Changing a minibinder against Ret finger protein-like 3

The target was the B30.2/SPRY domain of human Ret finger protein-like 3.

Target sequence: EPKLKKILQMNPRMRKFQVDMTLDADTANNFLLISDDLRSVRSGLITQNRQDLAERFDVSVCILGSPRFTCGRHYWEVDVGTSTEWDLGVCRESVHCKGKIQLTTELGFWTVSLRDGSRLSASTVPLTFLLVDRKLQRVGIFLDMGMQNVSFFDAESGSHVYTFRSVSAEEPLRPFLAPSIPPNGDQGVLSICPL

Starting binder: SPAVDRLIDELVKIFEELMKENNGKISKEEFEEYLFKVMRMVKEAGFSAEELEEFIRRFQRFLNRALANQPKFSAQMRRFFDILRNKFQ

Computed backbone of the complex, before any changes:
């Protein structure tokens, strides 16, 4: 079991596919606060006065990354710090963003979620509960549209967390982020790591 | 519940001190920080579902009364109580 986990470790060559990306403020729910450099996001209790846009999440407190991935291999890292709750992954460009959303592969969301500081799951139907060796602080996400896989890693140790297979490549995919609903002892910030 | 009573008493004292320190005029950011403190203390209290409902009802009543003439806080209060109902049960 330990030896098998070592074999599944992150391939160092994945970093050559690292994307220089920002967050797409036009998709951001109005309770999100986005840093000036568009790389960090947290949820607050103060609504922002953003324009109502067709692409904006109006109920679910979520945001998309700036890329629209149509082909190829892409890697990015998200610093989750000490956050006790978050959702990270990719989604179809065409997902519904109005109303309360459910994060499921059937609805076009391939996400890993942390709840209660320790309960990690993948967005399968039904949920797949995940075990990790240690608390995640930086999450690596590798999208291979040719292989139709999205893989998640502990970016600090290189340990594999989960791989979604059969991820649809028929339309663009976008990075998906949902930070903690207001922090209970930390800032709850999610930050796109720079190159 | 005695646990709910104690927490509400403490949170009311903290809020009243905050208002006194600010001459009765707090910003949205100051109220946000107070509400984050409330979330931490509710989590630490470890309320049962019944106690959490009692807390929400009584604390919401307190805030509605205390901030009755300051409608700018209405959206913050709604979000705060939605979070308590959905995430702390």
């Amino acid at each position: 079991e330990p030896k098998l986990k070592k074999i599944l470790q992150m391939n160092p060559r994945m970093r050559k596919f690292q994307v220089d990306m920002t967050l797409d403020a036009d998709t951001a729910n109005n309770f999100l606060l986005i840093s000036d450099d568009l790389r960090s996001v947290r949820s607050g209790l103060i609504t922002q006065n953003r324009q109502d846009l067709a692409e904006r999440f109006d109920v679910s407190v979520c945001i998309l990354g700036s890329p629209r991935f149509t082909c190829g291999r892409h890697y990015w890292e998200v610093d989750v710090g000490t956050s006790t709750e978050w959702d990270l992954g990719v989604c179809r460009e065409s997902v519904h963003c109005k109303g309360k959303i459910q994060l499921t592969t059937e609805l076009g969301f391939w996400t890993v979620s942390l709840r209660d500081g320790s309960r990690l799951s993948a967005s399968t139907v039904p949920l797949t509960f995940l075990l990790v060796d240690r608390k995640l602080q930086r999450v690596g996400i590798f999208l291979d549209m040719g292989m139709q896989n999205v893989s998640f890693f502990d970016a600090e140790s290189g340990s594999h967390v989960y791989t979604f297979r059969s991820v649809s490549a028929e339309e663009p995919l976008r990075p998906f982020l949902a930070p903690s609903i207001p922090p209970n002892g930390d800032q709850g910030v999610l930050s796109i790591c720079p190159l | 519940s005695p646990a709910v009573d104690r927490l509400i008493d403490e949170l009311v004292k903290i809020f009243e001190e905050l208002m006194k320190e600010n001459n009765g005029k707090i910003s949205k950011e100051e109220f946000e920080e107070y509400l984050f403190k409330v979330m931490r203390m509710v989590k630490e209290a470890g309320f049962s579902a019944e106690e959490l409902e009692e807390f929400i009802r009584r604390f919401q009543r307190f805030l509605n009364r205390a901030l009755a003439n300051q409608p700018k806080f209405s959206a913050q209060m709604r979000r705060f109580f939605d979070i308590l109902r959905n995430k702390f049960q």

All structures and binding outcomes here were computed, and none was measured.

The first mutant, A3K+K20E+N23G+R79L, was predicted to bind far worse than the starting binder, which remained the template. Only Arg79, on helix 4, had made steady contact, lying against the target's Phe31 and Leu45 and hydrogen bonding to its Ser43 and Gly44 backbone. A leucine side chain cannot form those bonds, but with four changes and no reliable placement of the mutant, the cause was uncertain.

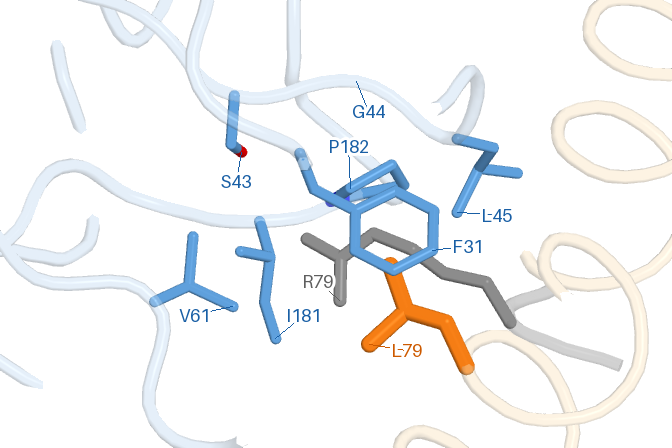
R79L near the target's Phe31, Ser43, Gly44 and Leu45, with the old side chain gray, the new one orange and target residues blue. These views use one predicted model apiece and draw its polar contacts as dashes; the text counts only contacts that most of the models share.

E44D+I83V+N86D was predicted to bind better and became the template. On helix 4, Ile83 had touched the target's Ile181 and Pro182, whereas the smaller valine kept only Ile181. Asp86 brought a negative charge just within reach of the target's Lys100, while position 44 stayed out of contact. The binder's Lys87 gained a hydrogen bond to Ser180, although its Met39 lost Leu45 and its Gln76 lost Ile46. Helix 4 may have settled more favorably, but no single change could be credited.

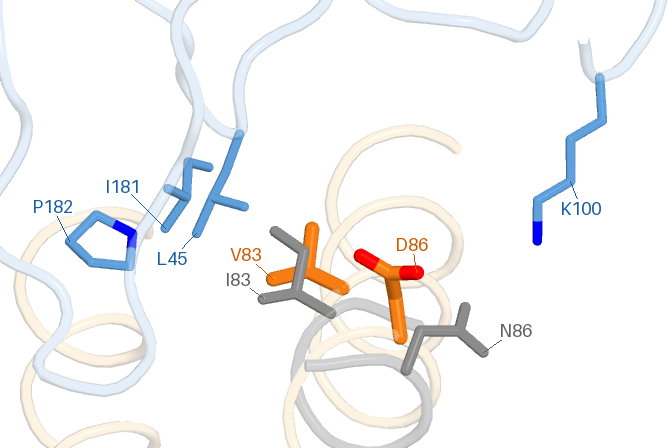
I83V and N86D beside the target's Lys100, Ile181 and Pro182.

Predicted binding was much worse for E32Y+R40S+Q76E+D86F, which had no dependable bound structure. In the template, Glu32 on helix 2 had lain against the target's Leu45 and Ile46 and hydrogen bonded to the Leu45 backbone, an arrangement a bulky tyrosine might not preserve. The other changes put a charge beside Leu45, shortened the side chain touching Asn184 and removed the acid near Lys100.

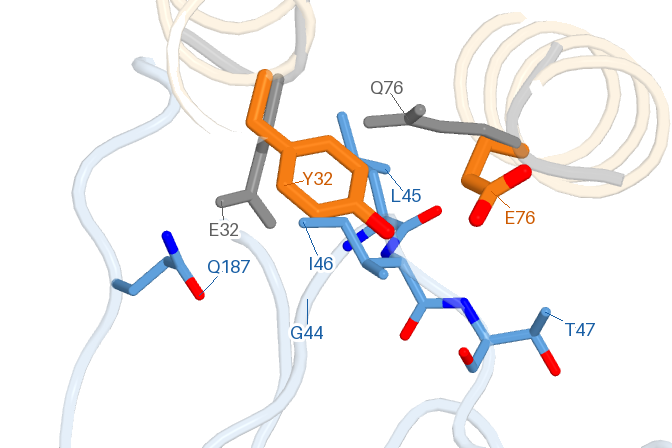
E32Y and Q76E overlaid on the template's pose, near the target's Leu45 and Ile46.

The mutant E16R+L35Q+R79H was also predicted to bind far worse. The binder's Leu35 and Arg79 had both touched the target's Leu45, while Glu16, on helix 1, had no steady contact. The model could not place this mutant with confidence, so it did not reveal what glutamine or histidine did there.

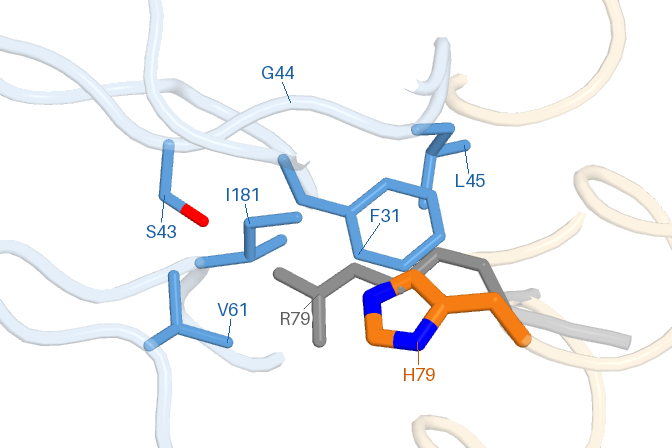
R79H overlaid on the template's pose, near the target's Phe31, Ser43 and Leu45.

With R61A+R79H+F80Y, the prediction was again for much worse binding. His79 kept arginine's contacts with the target's Phe31 and Leu45 but lost both hydrogen bonds. Tyr80 rested on Leu45, which Phe80 had only grazed, and position 61 remained out of contact. The binder's Asp86 even gained a salt bridge to Lys100, and its Lys87 reached Ile181. These contacts did not readily explain so large a drop.

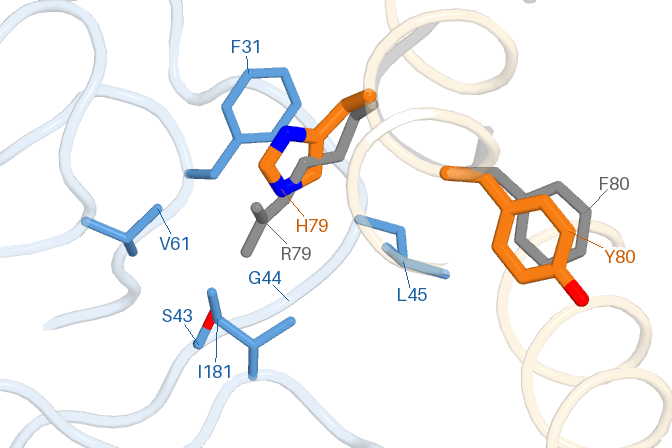
R79H and F80Y beside the target's Phe31, Leu45 and Ile181.

E29S+R79M+K87M+F88W gave far worse predicted binding and no trustworthy complex. The binder's Lys87 had formed a salt bridge with the target's Glu85 and a hydrogen bond with Ser180, neither of which uncharged methionine could be expected to replace. The mutant also altered Arg79 and the side chains touching the target's Ile46 and Pro183.

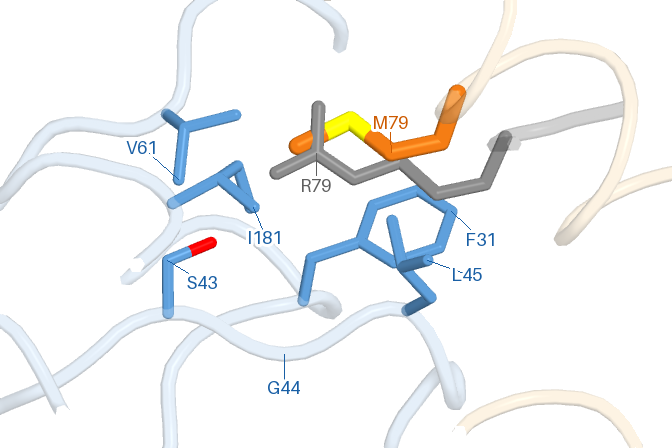
R79M near the target's Phe31, Ser43, Gly44 and Leu45.

Next came M39Q+R79I+F80L+K87E, predicted to bind much worse, with its position on the target unresolved. Glu87 would face the target's Glu85, plausibly turning attraction into repulsion. Gln39 made a side chain polar where methionine had met the target's nonpolar Ile181 and Pro183, and both remaining changes lay beside Leu45.

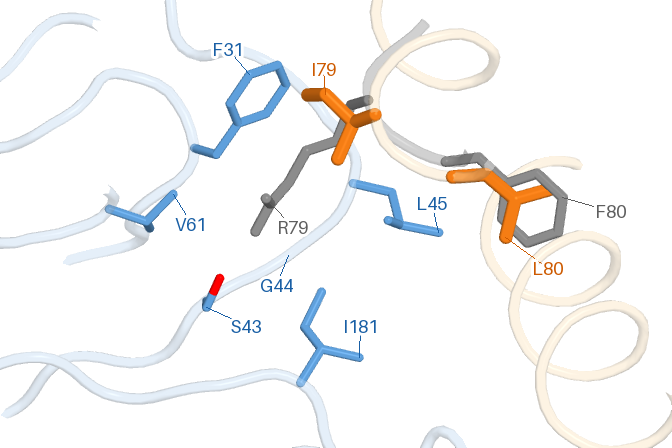
R79I and F80L overlaid on the template's pose, near the target's Phe31, Leu45 and Ile181.

For L35F+R40Y+F88K, predicted binding was far worse, and no reliable placement emerged. Rings replaced the helix 2 side chains that had touched the target's Leu45 and Asn184, perhaps crowding them. Phe88 had rested on the target's Pro183, and since aromatic rings pair well with proline, lysine may have been a poorer partner.

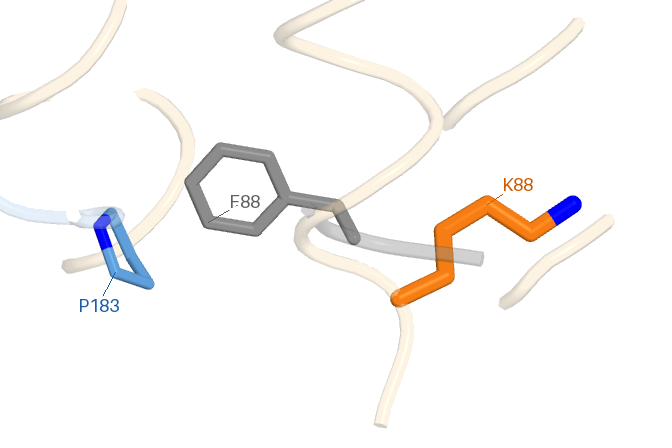
F88K overlaid on the template's pose, beside the target's Pro183.

K28E+F36M+F88Y was predicted to bind much worse as well. Glu28 still touched the target's Ile46, Tyr88 still touched Pro183, and the binder's Phe80 moved against Leu45. Phe36, on helix 2, had spanned the target's Leu45, Ile181, Gly185 and Gln187, whereas methionine reached only the first two. A broad, rigid ring may fill that space better, though the change was not tested alone.

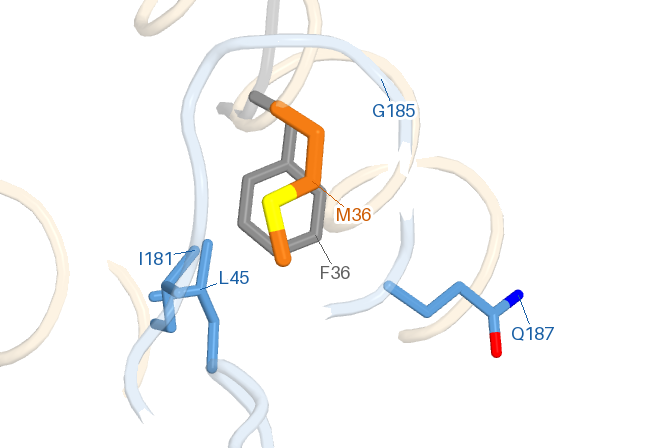
F36M among the target's Leu45, Ile181, Gly185 and Gln187.

The prediction for K28A+M39F+K87H was far worse binding, without a credible bound structure. Histidine is shorter than lysine and usually neutral, so it probably could not keep the salt bridge to the target's Glu85. Phe39 added bulk where methionine had met Ile181 and Pro183, and Ala28 offered less side chain to Ile46.

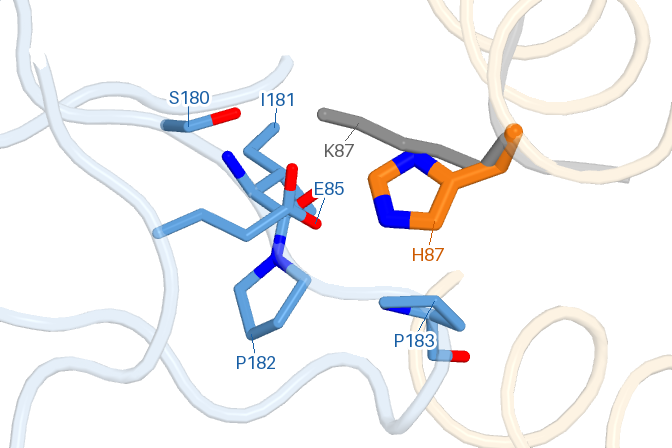
K87H overlaid on the template's pose, near the target's Glu85, Ser180 and Pro183.

E32M+A75V+R79Y+K87R was likewise predicted to bind much worse and could not be placed reliably. Arg87 preserved the charge facing the target's Glu85, but Met32 lacked the carboxylate suited to bonding with the Leu45 backbone. Ala75 had only brushed the target's Phe31 and Thr47, and valine there, together with tyrosine at 79, may have crowded the area around Phe31.

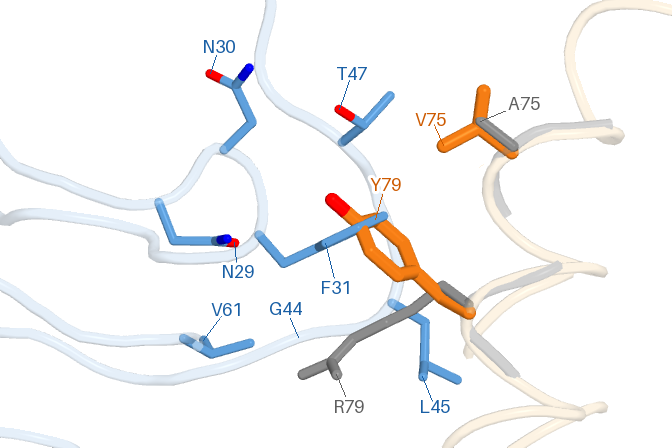
R79Y and A75V overlaid on the template's pose, near the target's Phe31, Leu45 and Thr47.

A large drop in predicted binding followed E29D+R79L+F88L, and the complex was again uncertain. The changes shortened the binder side chain touching the target's Ile46, removed the hydrogen bonding group at 79 and took away the ring against Pro183. Several small losses may have added up.

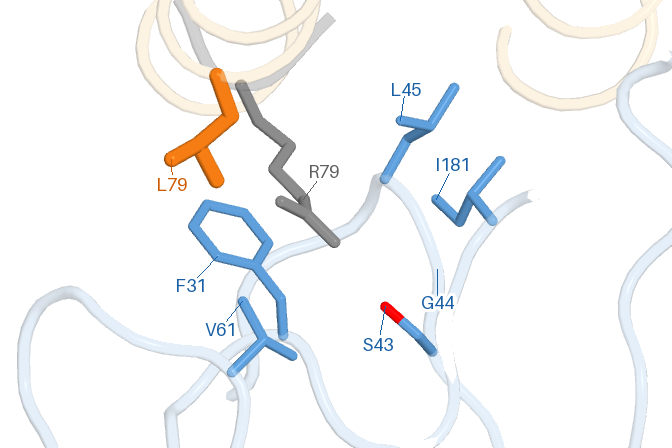
R79L overlaid on the template's pose, near the target's Phe31, Ser43 and Leu45.

E32Y+L35E+F36Y+R79K, too, was predicted to bind far worse, with no dependable placement. All four original side chains had touched the target's Leu45. Two new charged groups and two hydroxyls around that nonpolar residue could have been costly to bury, and Glu32's backbone hydrogen bond was probably lost.

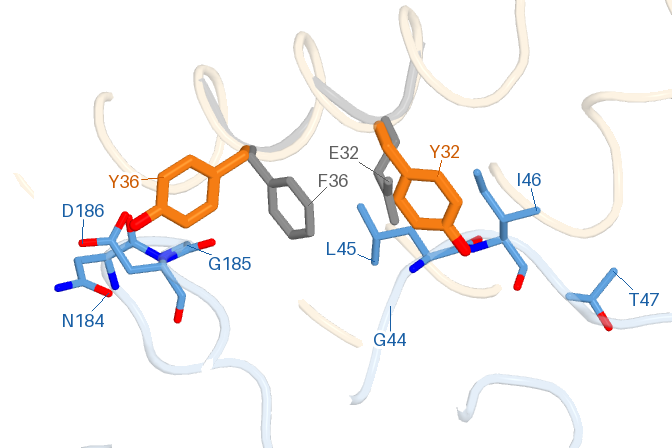
F36Y and E32Y overlaid on the template's pose, near the target's Leu45, Ile46 and Gly185.

The mutant K28P+L35Q+R40A+R79H was predicted to bind better and replaced the template. Pro28 kept the contact with the target's Ile46, and Gln35 kept Leu45. Ala40 gave up Asn184 and only skimmed Pro183. His79 lay against Phe31 and Leu45 without arginine's hydrogen bonds, which were evidently dispensable here, and the binder's Asp86 gained a salt bridge to Lys100.

L35Q and R79H had also appeared together in E16R+L35Q+R79H, so the contrast lay in omitting E16R, adding K28P and R40A, or both. Proline might have steadied that part of helix 2, but the contacts did not settle the question.

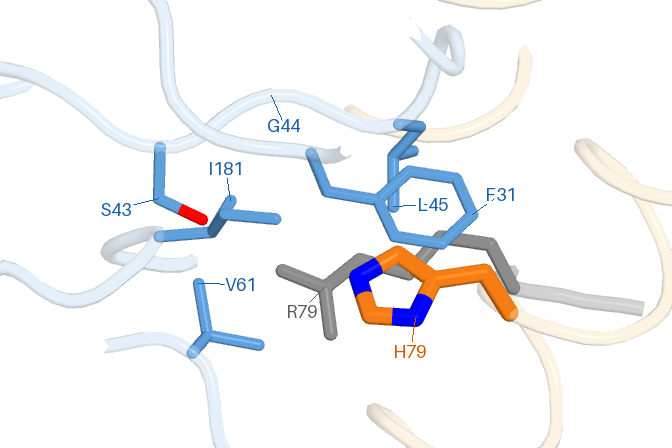
R79H beside the target's Phe31, Ser43, Gly44 and Leu45.

Against this template, P28E+Q76R+F80I was predicted to bind far worse, and its placement was unreliable. The binder's Pro28 had touched the target's Ile46, while Gln76 and Phe80 had both rested on Leu45. Adding charges beside these nonpolar residues and removing an aromatic ring may have disturbed the fit.

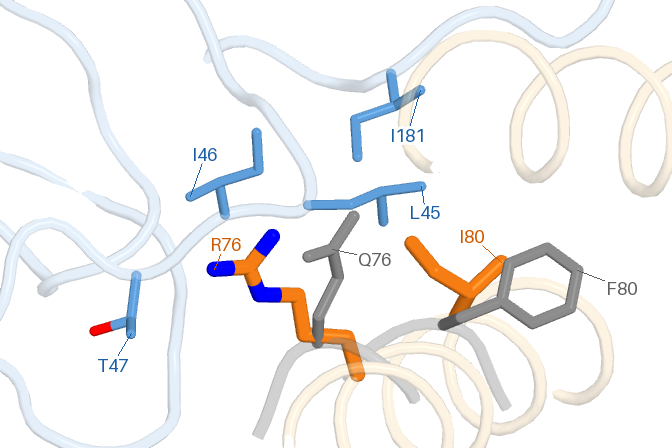
Q76R and F80I overlaid on the template's pose, near the target's Leu45 and Ile46.

The best design overall therefore carried K28P+L35Q+R40A+E44D+R79H+I83V+N86D. It had a confidently modelled interface and was predicted to bind better than the starting binder.

Final binder: SPAVDRLIDELVKIFEELMKENNGKISPEEFEEYQFKVMAMVKDAGFSAEELEEFIRRFQRFLNRALANQPKFSAQMRHFFDVLRDKFQ

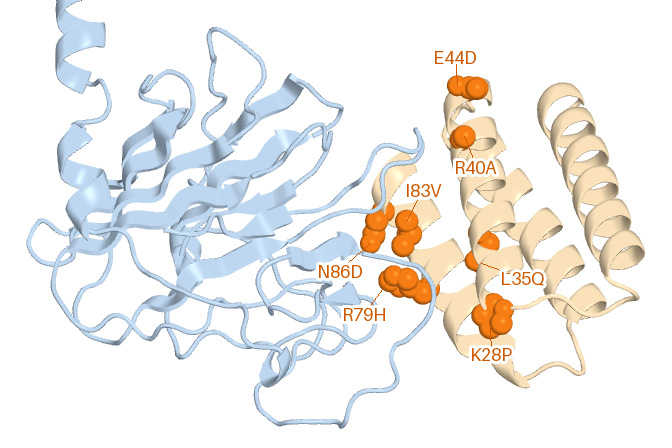
The whole final complex, with the target pale blue, the binder pale orange and side chains that differ from the start as orange spheres.

The predictions favored a binder that used helices 2 and 4 to cover two nonpolar patches in the target's loops. The target's Leu45 was surrounded by Glu32, Gln35, Phe36, Gln76, His79 and Phe80, a mixture of rings and polar side chains, with Glu32 bonding to its backbone. His79 also met Phe31, and Pro28 and Glu29 met Ile46. The second patch, Ile181 and Pro183, suited the binder's nonpolar Phe36, Met39 and Val83. Beside it, the predictions favored complementary charges, with the binder's Lys87 facing Glu85 and bonding to Ser180, and its Asp86 facing Lys100.

They argued against replacing the binder's Glu32, Phe36, Met39, Phe80, Lys87 or Phe88, and against adding new charges around the target's Leu45. Position 79 accepted arginine or, in one combination, histidine, while every other replacement appeared only in mutants predicted to bind far worse. Because changes always came in groups, these preferences remained inferences rather than rules for single residues.